The target is a VOC family protein from Synechococcaceae: MTLGLVSIATPDLSRLQAFYQELLGTGPVAVIPEIYVEFQLSGLRLGLYRSHHPDFVAQPGAISICLQVKSLQAFLQNPSLQGLHLSPERHAEHGKEVDCCDPDGNRIVIHEPSPQFWSWLQHAGEC

The starting binder is a nanobody (VHH): QVQLVETGGGSVQAGDSLTLSCAASERNDSIYLIGWYRQVPGKEREPVAALQLLISLSNYADSVEGRFTISRDNAKNTMYLRMSSLKPEDTAVYYCAALEQVTVGTVKKYWGQGTQVTVSS

Predicted complex (target, then binder):
Amino acid sequence: MTLGLVSIATPDLSRLQAFYQELLGTGPVAVIPEIYVEFQLSGLRLGLYRSHHPDFVAQPGAISICLQVKSLQAFLQNPSLQGLHLSPERHAEHGKEVDCCDPDGNRIVIHEPSPQFWSWLQHAGEC
Amino acid sequence: QVQLVETGGGSVQAGDSLTLSCAASERNDSIYLIGWYRQVPGKEREPVAALQLLISLSNYADSVEGRFTISRDNAKNTMYLRMSSLKPEDTAVYYCAALEQVTVGTVKKYWGQGTQVTVSS
């Protein structure tokens, strides 16, 4: 089993922090102002940081994140999302989804897997 | 649990260098981020430097960038803040800190008791 922490360099940490607090409907588990912010979800640890180090230069728009949720409708009921520009809902055999961009231009997909796909995700080590 | 103790503070003159040490009472393999904060009386404690251990990346407040270096010696269970080109505005109580992963969604923060750094002009 492999576990991970995804860390994203950003030119504007406070702005990116505010976006993810609204999107995820939860506060960060750690805040070091202007240096590092971390969110921890059941399936994803997400770090955000500001860096001047040449090997860790922010590259806005370079990533895409898919957040898989049990219910898209329940996720979108968060009132903090009212100002967020979301795509039309898309449907496929694997589930349904919407997307948006964070302030750095990274693509965020909110995906509700089909019940079969969700079951596979919950029991992946048993197949 | 882990106790953090800072040493190395003192009084110096502007332009001098000083190295702070922070010893941990025991090894804790779930610590994944370490840092230094400082506090001037009457103000909030502010971050100075952090080291993201999982990616070996140091980050600094803009006011100390290029002058301060955070590091860790795993064998001695000790972290350091090397401060160079000190200025009177660097005068503060300096605290070391560490973040421990406890469970999903829960992080524990440890603080040292602080060490005074005074920089005379």
């Amino acid at each position: 089993m492999t576990l991970g922490l995804v860390s994203i360099a950003t030119p504007d940490l406070s702005r990116l922090q505010a976006f993810y607090q609204e999107l995820l409907g939860t506060g960060p588990v750690a805040v070091i102002p202007e240096i590092y912010v971390e969110f921890q979800l059941s399936g994803l640890r997400l770090g955000l940081y500001r860096s001047h180090h040449p090997d860790f230069v922010a590259q806005p728009g370079a990533i895409s994140i898919c957040l898989q949720v049990k219910s898209l409708q329940a996720f979108l009921q968060n009132p903090s999302l009212q100002g967020l520009h979301l795509s039309p809902e898309r449907h496929a055999e694997h589930g349904k989804e919407v997307d948006c961009c964070d302030p750095d231009g990274n693509r965020i997909v909110i995906h509700e897997p089909s019940p079969q796909f969700w079951s596979w995700l919950q029991h992946a080590g048993e197949c | 649990q882990v106790q953090l103790v800072e040493t190395g503070g003192g009084s110096v003159q502007a332009g001098d260098s000083l190295t702070l040490s922070c010893a941990a009472s025991e090894r804790n393999d779930s610590i994944y981020l370490i840092g230094w904060y400082r506090q001037v009386p009457g103000k909030e404690r502010e971050p100075v430097a952090a080291l993201q251990l999982l990616i070996s990346l140091s980050n600094y407040a803009d006011s100390v960038e290029g002058r301060f270096t955070i590091s860790r010696d795993n064998a001695k269970n000790t972290m350091y803040l090397r401060m160079s080109s000190l200025k009177p505005e660097d005068t503060a109580v300096y605290y070391c800190a560490a973040l421990e992963q406890v469970t999903v969604g829960t992080v524990k923060k440890y603080w040292g008791q602080g060490t005074q750094v005074t920089v005379s002009s």

The site consists mostly of strands. It offers the target's hydrophobic V29, I32 and I35 and aromatic Y36 and Y49, alongside polar E38, Q40, R45 and R50, with F56 in a loop. Both chains are numbered sequentially, without an antibody scheme. All structures and binding effects described here are computed rather than measured.

The first mutant carries Q52H in CDR2, where the glutamine rests against target Y36. The predicted consequence is better binding, and the mutant becomes the running best. Histidine keeps the packing and adds a hydrogen bond to the same tyrosine, so a polar ring probably suits this partner on both counts.

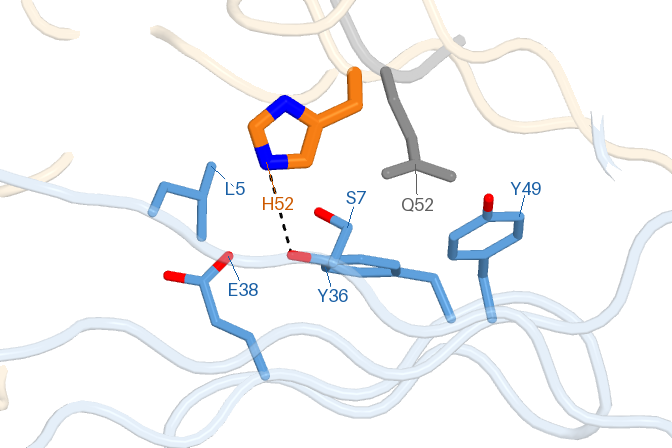
Q52H is shown near target Y36 and E38, with the old side chain gray, the new one orange and target residues blue. Here and below, any dashes link polar atoms that lie close in one sampled model; a bond that most other predictions lack is treated as absent in the text.

I55Q and N59L both alter CDR2. The isoleucine only grazes target L5 and S7, while the asparagine lies against target I35 and hydrogen-bonds to the backbone of I35 and R50. With these edits, the binder's modelled hold tightens, and both are kept. The glutamine packs against target L5 and hydrogen-bonds to S7, and the leucine settles among target I35, Y36 and Y49. Each seems better matched to its surroundings, though their contributions cannot be separated. In CDR3, binder Q101 switches from target Q40 to R45.

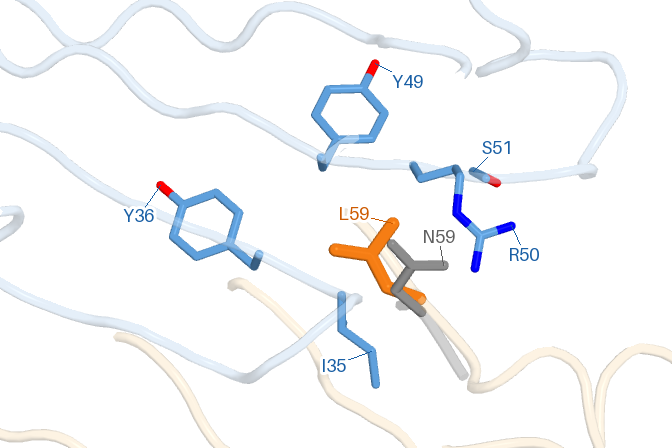
N59L is shown among target I35, Y36, Y49 and R50.

Y32L removes a CDR1 tyrosine that packs against and hydrogen-bonds to target E38, while L57M replaces a CDR2 leucine lying on target Y49 and F56. Predicted binding deteriorates, and the running best stands. The methionine additionally reaches target Y36, but the new leucine hardly meets E38. Losing the tyrosine's hydroxyl and ring plausibly outweighs the extra packing.

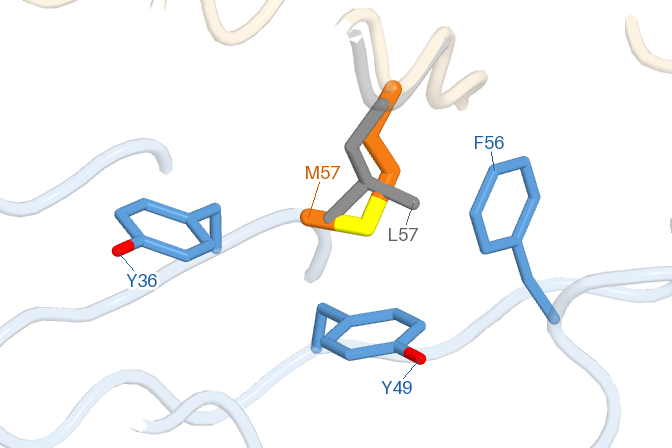
L57M is shown beside target Y36, Y49 and F56.

V104N changes a CDR3 valine that leans on target Q40. Checked in silico, the mutant looks about as good as the running best and is not adopted. The asparagine finds no lasting partner, which suggests that the valine's contact contributes little.

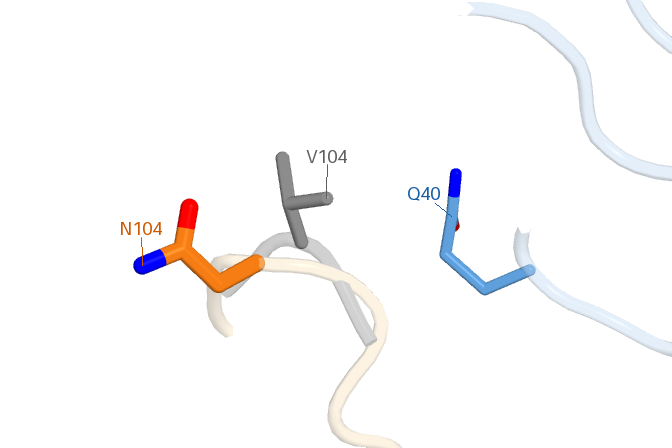
V104N is shown with target Q40.

Y32K and Q55G replace the tyrosine bonded to target E38 and the glutamine engaging target L5 and S7. Predicted affinity is far lower than that of the running best, and both edits are dropped. Lysine forms a salt bridge with target E38 but also approaches the positive R45, which may offset the attraction. Glycine, lacking a side chain, gives up the glutamine's contacts, so either edit could be costly.

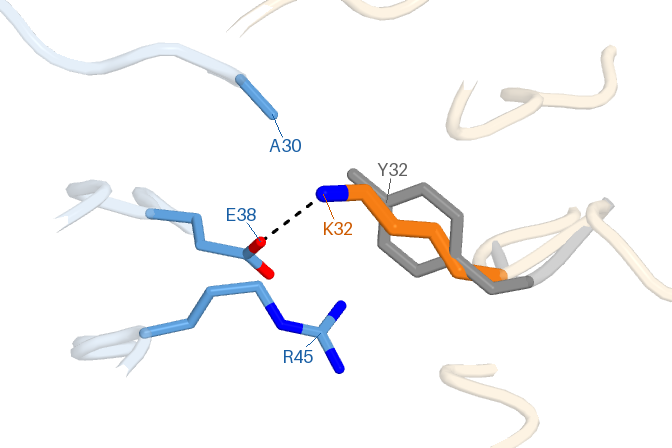
Y32K is shown with target A30, E38 and R45.

S56G and S58V change CDR2 serines that just brush target F56 and S51, respectively. The computed consequence is that binding holds, and the running best stays. Both new residues remain at the margin of the site, probably too lightly engaged for their chemistry to matter much.

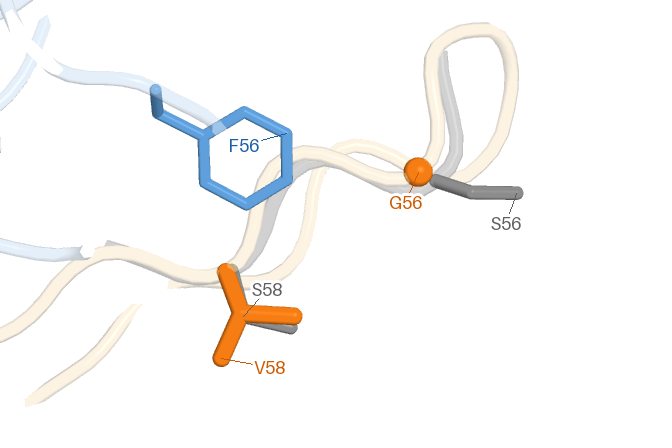
S56G and S58V are shown near target F56.

H52V and Q55H act on the CDR2 histidine bonded to target Y36 and the glutamine beside target L5 and S7. With this pair, the predicted hold loosens greatly, and neither is kept. Valine still packs against target Y36 but cannot hydrogen-bond to it, whereas the new histidine reproduces the glutamine's contacts. The lost bond is the likelier cause, although the pairing leaves this unproven.

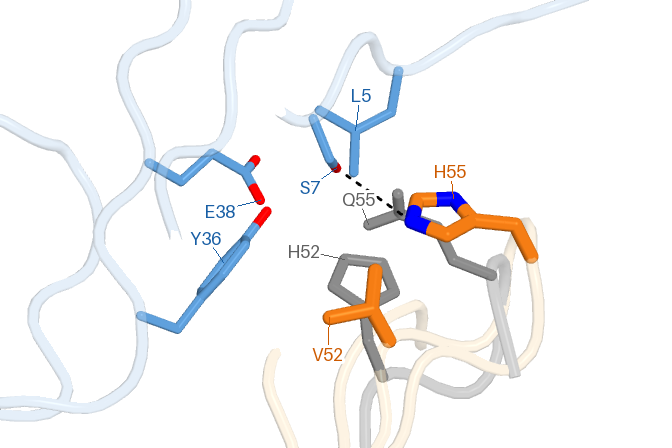
H52V and Q55H are shown with target L5, S7, Y36 and E38.

S56N in CDR2 and L99W in CDR3 replace residues that scarcely reach target F56 and A30, respectively. Modelled binding improves over the running best, and both edits are carried forward. The asparagine makes no stable contact, but the tryptophan covers target I32, as the binder's framework Y37 now does too. Binder H52 gains a hydrogen bond to target E38, and binder Q101 returns to target Q40. Fuller burial of the isoleucine by the large indole is a plausible explanation, though L99W is not tested alone.

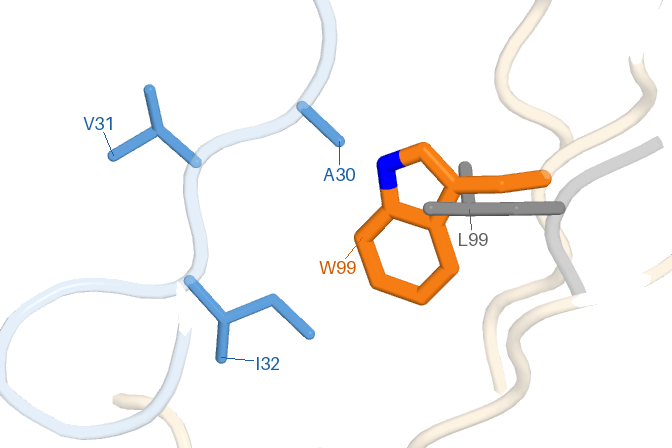
L99W is shown beside target A30, V31 and I32.

Q55I restores the starting residue in place of the glutamine that contacts target L5 and S7. It comes with G105S, at a CDR3 glycine whose backbone now hydrogen-bonds to target Q40. In silico, the mutant looks like a downgrade and is set aside. Both new residues only skim the target, and binder Q101 trades target Q40 for R45. The loss of hydrogen bonds to target S7 and Q40 probably accounts for the decline.

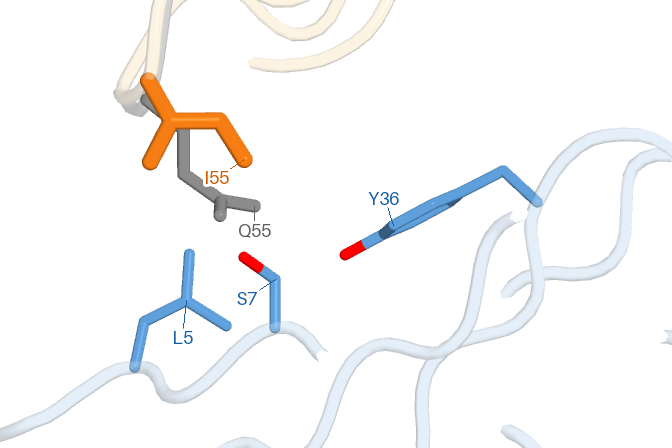
Q55I is shown with target L5, S7 and Y36.

L33F enlarges a CDR1 leucine seated on target I32 and Y36, and L57G removes the leucine side chain against target Y49 and F56. Expected affinity is far lower, so the running best remains. The binder cannot be placed reliably on the target, leaving no contacts to interpret. Crowding at the first position and a cavity at the second are both possible.

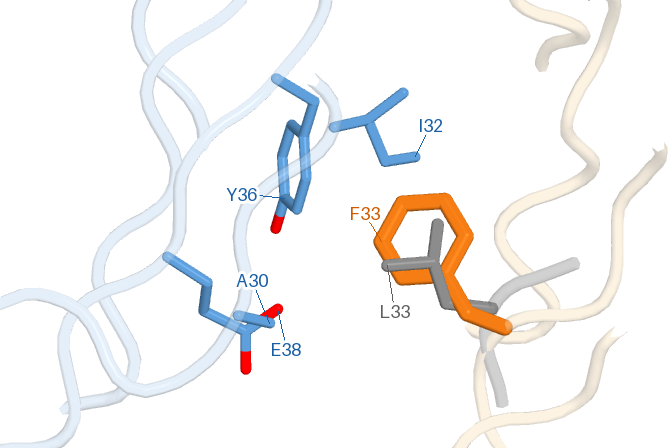
L33F is shown with target A30, I32, Y36 and E38.

L33F, again replacing the leucine on target I32 and Y36, is next paired with T106I, at a CDR3 threonine in faint contact with target V29 and Q40. The predicted consequence is much worse binding, and the pair is discarded. The isoleucine has no steady partner. Phenylalanine retains the leucine's neighbours, but binder Y37 leaves target I32, and binder H52 loses its hydrogen bonds to target Y36 and E38. The bulkier ring may be displacing the residues around it.

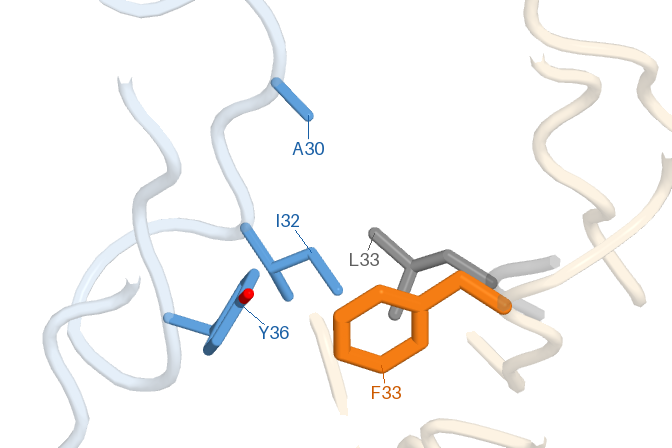
L33F is shown against target A30, I32 and Y36.

L59I reshapes the leucine among target I35, Y36 and Y49, while Q101M replaces the CDR3 glutamine bonded to target Q40. With these edits, the computed hold loosens, and neither is retained. Isoleucine keeps the same partners. Methionine lies against target R45, but the hydrogen bonds to Q40 from binder positions 101 and 105 disappear, which seems the more likely source of the loss.

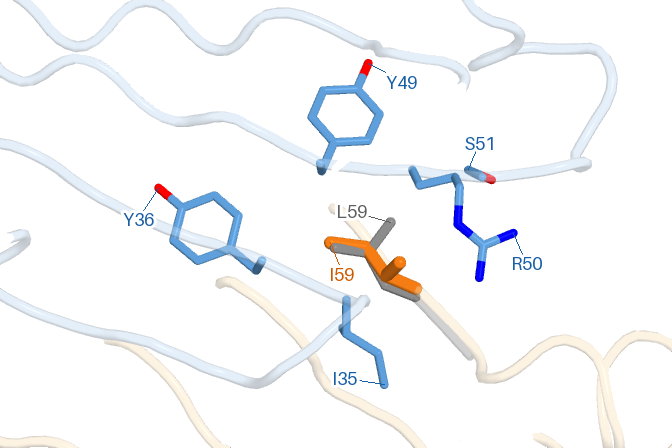
L59I is shown among target I35, Y36 and Y49.

L59F puts a ring in place of that same leucine, and G105P replaces the glycine whose backbone bonds to target Q40. Predicted binding deteriorates relative to the running best, which is kept. Phenylalanine still meets target I35, Y36 and Y49, while proline touches Q40 without the hydrogen bond. Proline's rigid backbone and missing amide hydrogen could be responsible, as could the added bulk of phenylalanine.

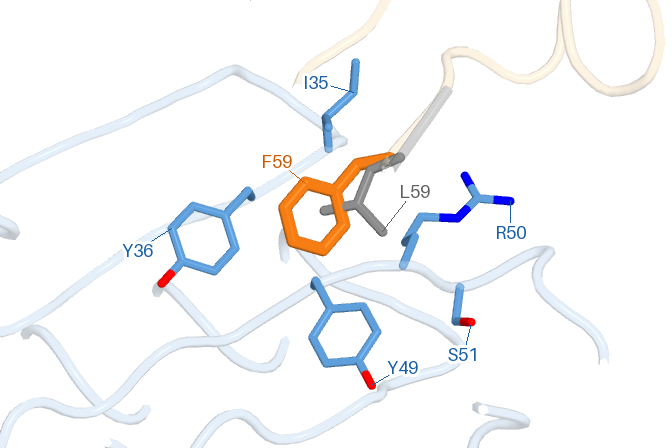
L59F is shown among target I35, Y36 and Y49.

L33Y and L59F make two leucines aromatic, one on target I32 and Y36 and the other on I35, Y36 and Y49. Checked in silico, this looks like a severe downgrade and is not adopted. No dependable model of the complex emerges, so contacts cannot explain the result. Every mutant with a ring at binder position 33 fares very poorly, however, which suggests limited room there.

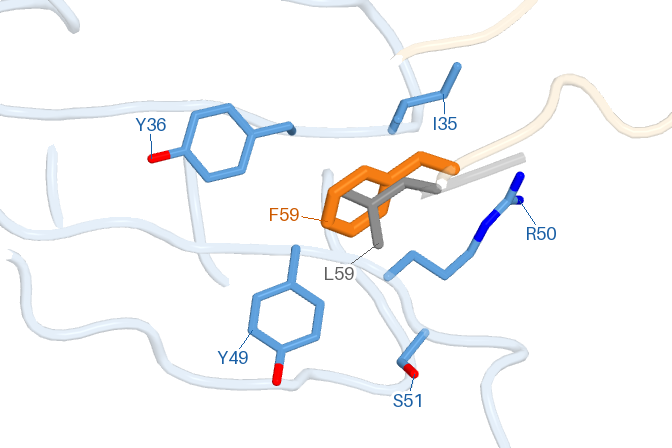
L59F is shown with target I35, Y36, Y49, R50 and S51.

Y32R and L33I alter adjacent CDR1 residues, the tyrosine bonded to target E38 and the leucine on target I32 and Y36. Predicted affinity is lower than that of the running best, and both edits are rejected. Arginine sits near the like charge of target R45 without forming a salt bridge to E38, and isoleucine keeps target Y36 but loses I32. The CDR3 hydrogen bonds to target Q40 also vanish. Repulsion and poorer packing may both contribute.

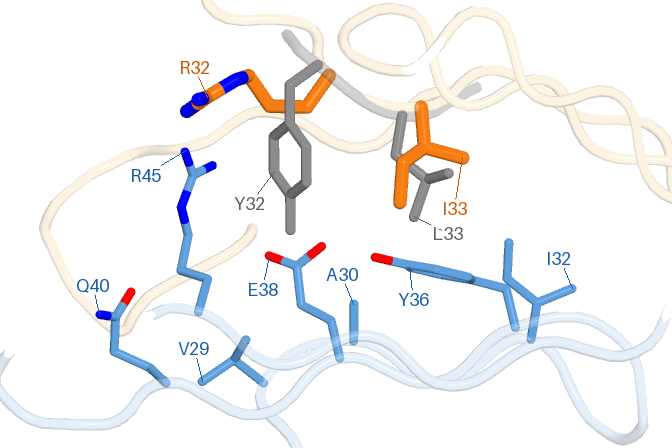
Y32R and L33I are shown with target I32, Y36, E38, Q40 and R45.

The best design overall carries Q52H, I55Q, S56N, N59L and L99W. Its interface is modelled with confidence, and it is predicted to bind far better than the start. Its sequence is: QVQLVETGGGSVQAGDSLTLSCAASERNDSIYLIGWYRQVPGKEREPVAALHLLQNLSLYADSVEGRFTISRDNAKNTMYLRMSSLKPEDTAVYYCAAWEQVTVGTVKKYWGQGTQVTVSS

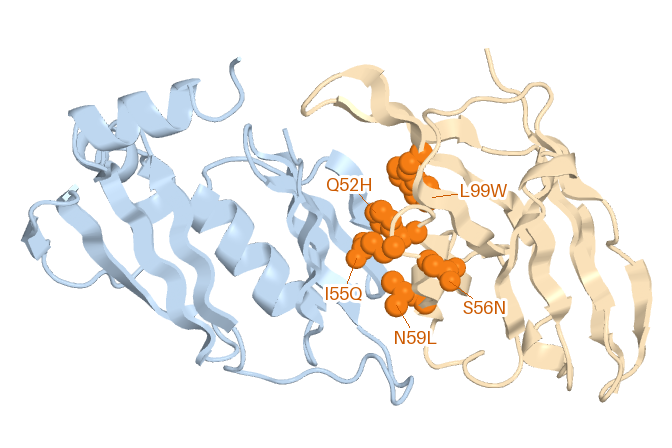
The final complex is shown with the target pale blue, the binder pale orange and the side chains that differ from the start as orange spheres.

Against this target, the predictions favor well-fitted hydrophobic packing combined with hydrogen bonds. For packing, they favor leucine at binder position 33 against target I32 and Y36, leucine at 59 against target I35, Y36 and Y49, leucine at 57 against target Y49 and F56, and tryptophan at 99 over target I32. For hydrogen bonds, they favor binder Y32 facing target E38, binder H52 facing target Y36 and E38, binder Q55 facing target S7, and binder Q101 and the G105 backbone facing target Q40. The binder's framework adds packing through Y37 and P47 and a salt bridge from D62 to target R50, although no edit tests these. Binder positions 56, 58 and 104 appear tolerant of the changes tried.

Because most edits come in pairs, the cautions are inferences. The predictions disfavor aromatic rings at binder position 33, positive charge at 32 near target R45, glycine at 55 or 57, and nonpolar replacements that sacrifice the hydrogen bonds to target S7, Y36, E38 or Q40.